Researcher: The target is the DOD-type homing endonuclease domain-containing protein from Actinomycetes.

Target sequence: MDKYAYLLGIYLGDGCVSPVSDPGKQVWALRIFCADAYPGLIDECVEAVRAIRPDNRIRLLPLTGCTEVNSHSKHWPCLLPQHGPGRKHDRPISLEAWQREAVSEYTENFVRGLIHSDGSRSTNRVRHRLKSGDRWYEYPRYFFTNESADIMRLFTDALDRLGIEWKRSNRNNISIAKKEAVARLDEFVGPKY

Starting binder: MSSSGKSREFSREIFRFILRKFLKNPEIIEKAKEEFGEDDLEKIFEDEDLFEKFLKFFNRLFR

Modeller: All structures and outcomes here are model predictions, and none has been checked by experiment.

Researcher: The first step is I14L, in the binder's first helix. What does Ile14 touch, and what does the change do?

Modeller: The starting design has no reliable placement on the target, so Ile14 has no assignable partners. I14L is a large predicted gain and becomes the incumbent. The binder now docks, with Leu14 against the target's Met1 and Trp98. Leucine branches farther from the backbone than isoleucine, which probably suits both the helix and this hydrophobic patch.

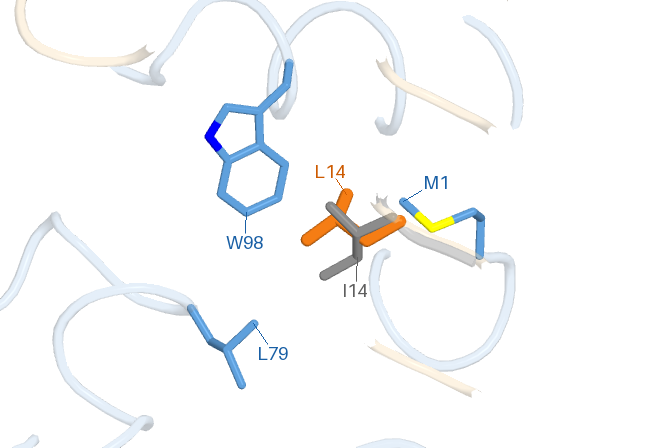
I14L beside target Met1, Leu79 and Trp98, with the old side chain gray, the new one orange and target residues blue. These views use one predicted model apiece and draw its polar contacts as dashes; the text counts only contacts that most of the models share.

Researcher: What about S3N, near the start of that helix, where Ser3 just grazes the target's Asp55?

Modeller: Computed binding is essentially unchanged, and the incumbent stays. Asn3 finds no lasting partner, which suggests that this peripheral position contributes little with either small polar residue.

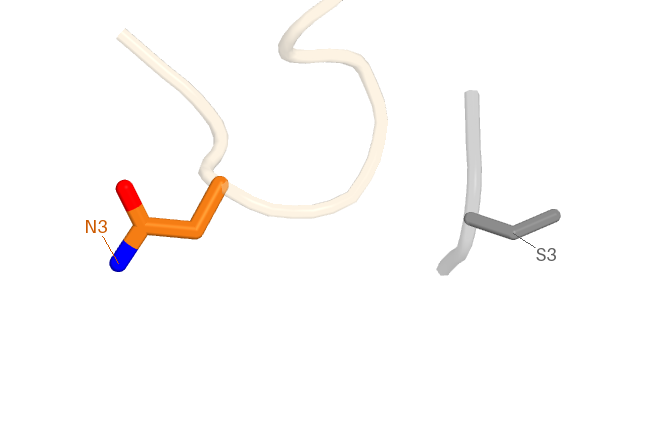
S3N in superposed binders, with no target residue near enough to draw.

Researcher: Phe10, also in helix 1, rests against the target's Met1, Tyr4, Ile52 and Leu79. How does F10I fare?

Modeller: It ranks far lower and is dropped. Ile10 keeps only Ile52, and the binder's Ser7 loses its hydrogen bonds to target Asp55. Isoleucine is hydrophobic, but seems too short to span the pocket as the ring does.

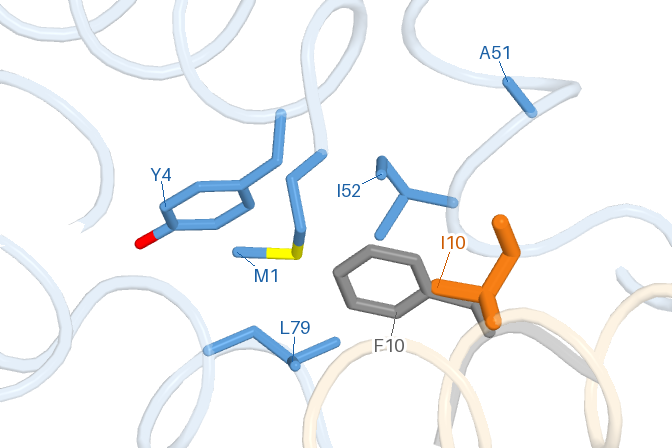
F10I among target Met1, Tyr4, Ala51, Ile52 and Leu79.

Researcher: And F10Y, in the same pocket?

Modeller: That is predicted to diminish binding sharply, so Phe10 stays. The variant has no dependable pose. Tyrosine adds only a hydroxyl, so I infer that the pocket lacks either room or a hydrogen-bond partner for it.

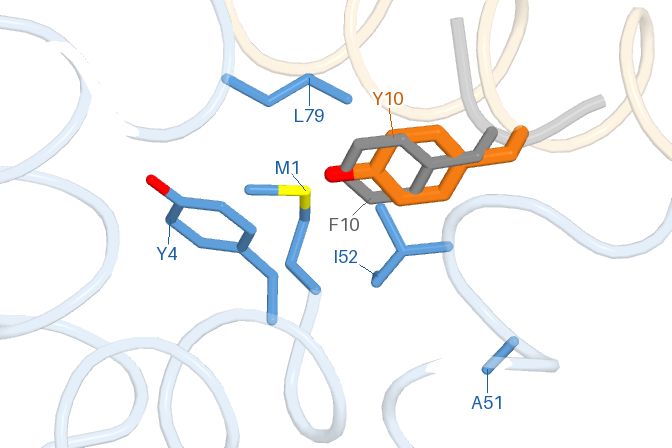
F10Y with target Met1, Tyr4, Ala51, Ile52 and Leu79.

Researcher: Next is F58L+R63K. Phe58 in helix 4 lies against target Trp98, and Arg63 in the tail forms a salt bridge with target Glu96.

Modeller: The pair ranks higher and becomes the incumbent. Leu58 still meets Trp98, and Lys63 keeps the salt bridge. Elsewhere, binder Ser11 gains a hydrogen bond to target Arg53, while Ser7 loses one to Asp55. The smaller leucine may let the helices settle differently, but neither change can be credited alone.

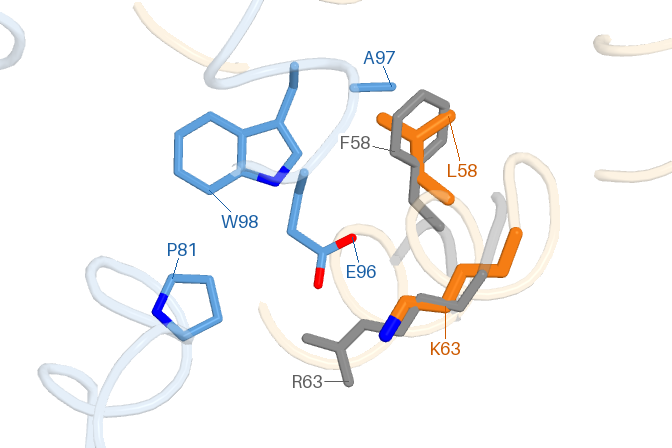
F58L+R63K near target Pro81, Glu96, Ala97 and Trp98.

Researcher: Leu55, in helix 4, contacts the target's Cys78 and Trp98. What happens with L55I?

Modeller: Computed binding goes down steeply, and Leu55 is retained. Ile55 still reaches Trp98 but loses Cys78. The two residues are isomers, so shape is the likely cause: a branch next to the backbone appears to fit this site poorly.

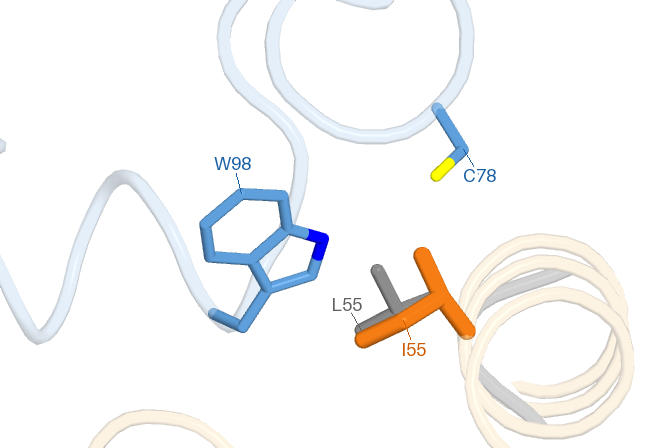
L55I beside target Cys78 and Trp98.

Researcher: Now S11K+I29V. Ser11 in helix 1 hydrogen-bonds to target Arg53, while Ile29 in helix 2 has no regular contact with the target.

Modeller: Together they are predicted to boost binding, and both are carried forward. Val29 remains off the interface, and Lys11 sits near Arg53, a pairing of positive charges that would normally be unfavorable. The binder's Glu48 gains a hydrogen bond to target His75, and its Phe51 now leans on that histidine. Meanwhile, binder Glu13 approaches the similarly charged target Asp2, Ser7 loses its backbone hydrogen bonds to Arg53 and Asp55, and Phe10 leaves Met1. A shift toward His75 might outweigh these costs, though which change drives it is unresolved.

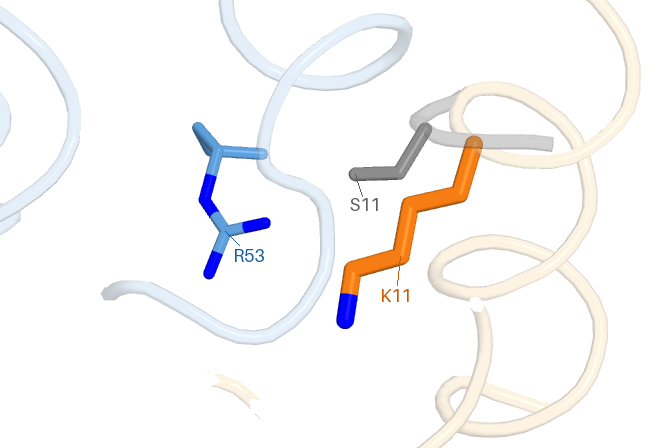
S11K next to target Arg53.

Researcher: Then comes E13L+E52R. Glu13 in helix 1 lies against target Met1 and hydrogen-bonds to its backbone, close to Asp2. Glu52 in helix 4 forms a salt bridge with target Lys74.

Modeller: This is a large predicted loss, and neither change is kept. No trustworthy pose emerges. Leucine's side chain cannot make the hydrogen bond, and arginine would bring a positive charge toward Lys74. Either could be responsible, or both.

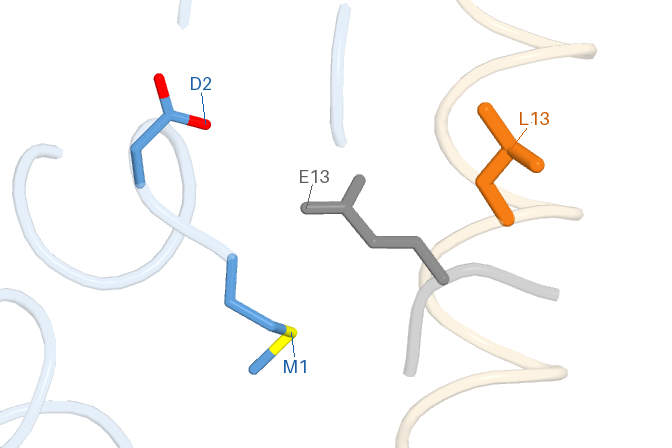
E13L overlaid on the earlier pose, with target Met1 and Asp2.

Researcher: What about K21Y+K56M? Lys21 in helix 1 lies along target Glu101 and forms salt bridges with it and Glu105. Lys56 in helix 4 touches target Cys78.

Modeller: The variant ranks far lower, so both lysines stay. Its placement is uncertain. Removing a positive charge from between the glutamates is a plausible cause, but an effect of Met56 cannot be excluded.

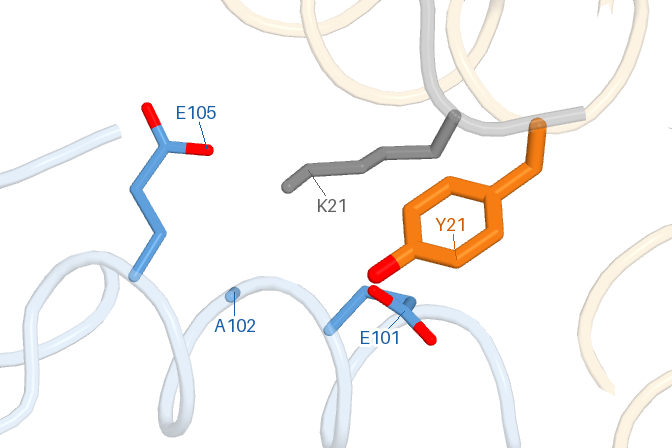
K21Y overlaid on the earlier pose, with target Glu101, Ala102 and Glu105.

Researcher: Asn59 in helix 4 hydrogen-bonds to the target's Trp98 and Cys78 backbone, and nestles against Pro81 and Glu96. What does N59F do?

Modeller: Computed binding falls a long way, and the change is discarded. The binder no longer docks convincingly. Asparagine's compact amide can both donate and accept hydrogen bonds, whereas a phenyl ring would leave those partners unsatisfied and probably crowd the site.

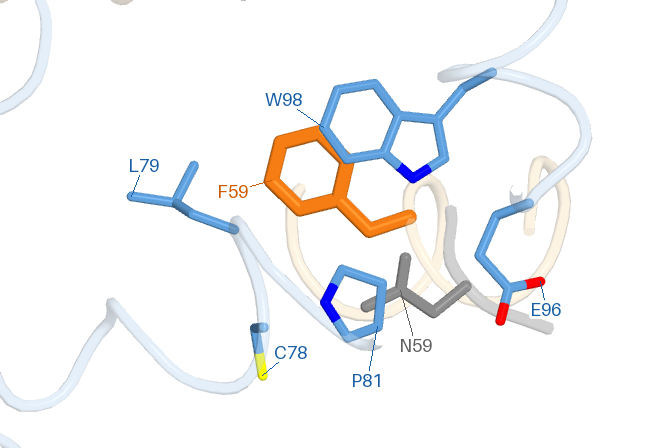
N59F overlaid on the earlier pose, among target Cys78, Leu79, Pro81, Glu96 and Trp98.

Researcher: Back at Glu13, with its contacts to target Met1 and its neighbor Asp2, how does E13T compare?

Modeller: It is predicted to diminish binding greatly, so Glu13 remains. Again there is no reliable pose, even though the charge beside Asp2 is gone. Threonine may be too short to reach Met1, and its branching near the backbone tends to destabilize helices.

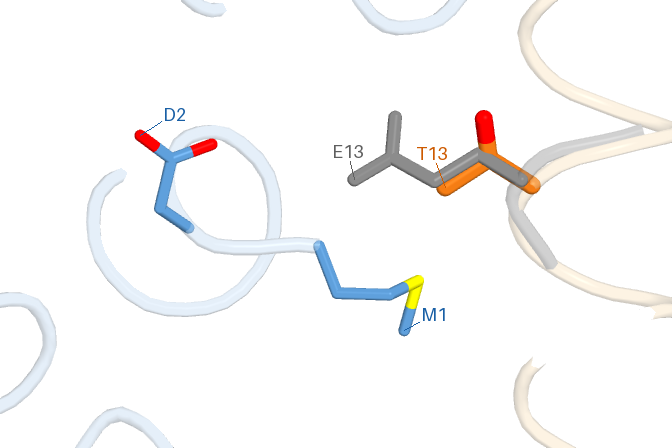
E13T with target Met1 and Asp2.

Researcher: Phe62, in the binder's tail, rests on target Ala97. What comes of F62P?

Modeller: Computed binding goes up, making this the incumbent. Pro62 only brushes Ala97 and Arg100. Binder Lys63 trades its salt bridge with Glu96 for a hydrogen bond to target Ser94, and binder Ile18 now contacts Trp98. Proline restricts the backbone, so it may help by redirecting the tail, since its own contacts explain little.

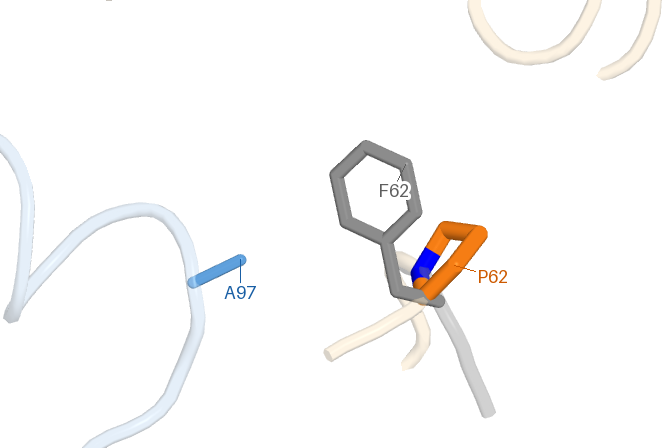
F62P beside target Ala97.

Researcher: Ser7 in helix 1 now sits against target Pro54. What is the effect of S7V?

Modeller: It ranks about level, and the incumbent is kept. Val7 has no persistent partner, and the binder's Lys6 and Ile18 lose touch with Pro54 and Trp98, respectively. Those contacts appear dispensable here.

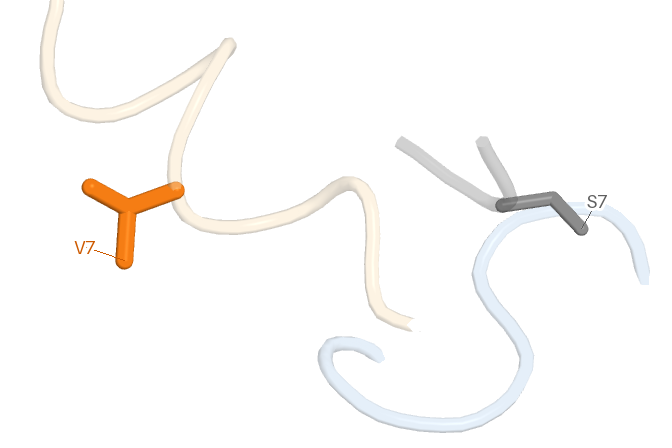
S7V in superposed binders, with no target residue within drawing range.

Researcher: Its neighbor Lys6 also leans on target Pro54. And K6A?

Modeller: Predicted binding holds steady, so the change is not adopted. Ala6 skims the target's Ile52 and His75, and binder Lys63 loses its hydrogen bond to Ser94. Neither length nor charge seems essential at position 6.

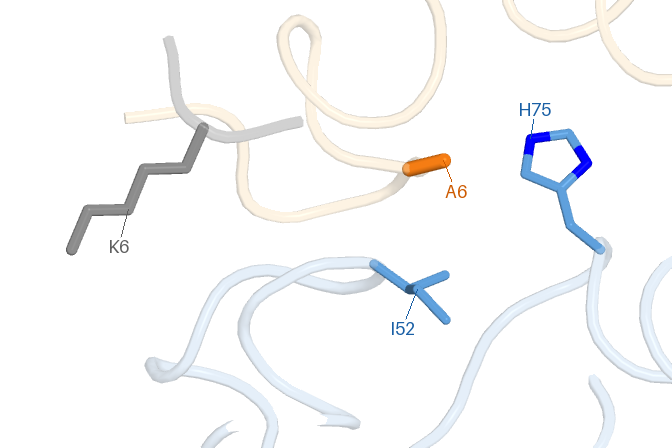
K6A in superposed binders, with target Ile52 and His75.

Researcher: Leu55 in helix 4 now fits against the target's His75, Cys78 and Leu79. How does L55Y do?

Modeller: It brings a heavy predicted loss, and leucine stays. The variant cannot be placed with confidence. Tyrosine is probably too bulky, and taken with L55I, this suggests a site selective for leucine's size and shape.

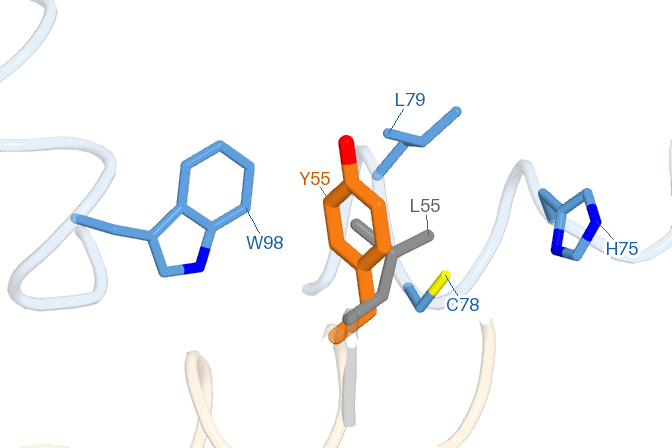
L55Y among target His75, Cys78, Leu79 and Trp98.

Researcher: What about E13K? Glu13 still hydrogen-bonds to the backbone of target Met1 and lies against that residue, near Asp2.

Modeller: There is no appreciable predicted change, and the incumbent stands. Lys13 makes only glancing contact with Met1, so neither the hydrogen bond nor the negative charge looks indispensable. Glutamate and lysine are both long, polar and comfortable in helices, which may be what threonine lacks. Removing the repulsion with Asp2 might also offset the lost bond.

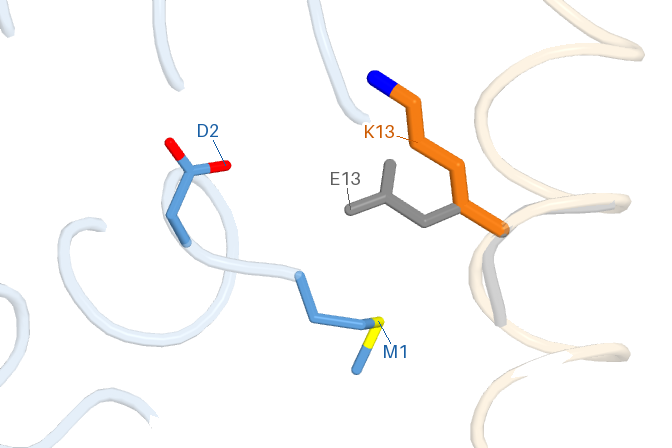
E13K with target Met1 and Asp2.

Researcher: Which design ranks highest overall?

Modeller: The one from the F62P step, carrying S11K+I14L+I29V+F58L+F62P+R63K. It ranks far higher than the start and has a confidently predicted interface.

Final binder: MSSSGKSREFKRELFRFILRKFLKNPEIVEKAKEEFGEDDLEKIFEDEDLFEKFLKFLNRLPK

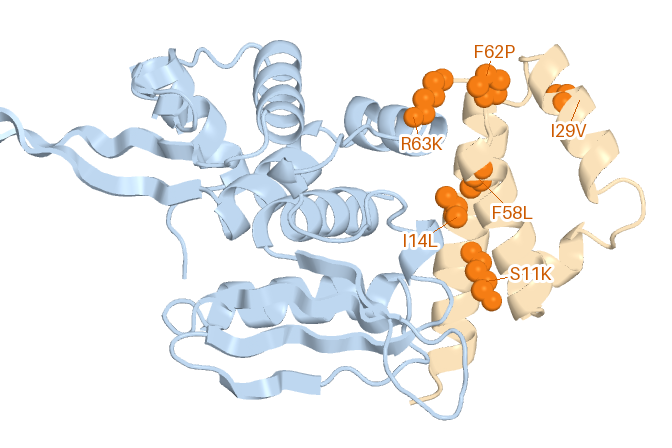
The final complex, with the target pale blue, the binder pale orange and side chains that differ from the start as orange spheres.

Researcher: So what does this target want from a binder?

Modeller: The predictions favor closely fitted hydrophobic side chains on helices 1 and 4. The best supported are binder Leu14 against target Met1 and Trp98, Phe10 against Tyr4, Ile52 and Leu79, and Leu55 against His75, Cys78 and Leu79. Binder Phe17, Ile18, Phe22 and Leu58 extend that surface around target Met1 and Trp98, though their individual worth is not isolated.

Alongside it, the predictions favor a small hydrogen-bonding residue like asparagine at binder position 59, a long polar one at 13, and proline over phenylalanine at 62. The modelled rim pairs opposite charges: binder Arg20 and Lys21 with the target's Glu101 and Glu105 patch, Asp49 and Glu52 with Lys74, and Glu48 with Arg53. These look worth preserving, although Lys21 and Glu52 are changed only in pairs and the others not at all. Binder positions 3, 6 and 7 tolerate the changes tried.

The predictions argue against isoleucine at 10, 14 or 55, tyrosine at 10 or 55, threonine at 13 and phenylalanine at 59. At the heart of this modelled interface, a side chain's exact shape matters as well as its hydrophobicity.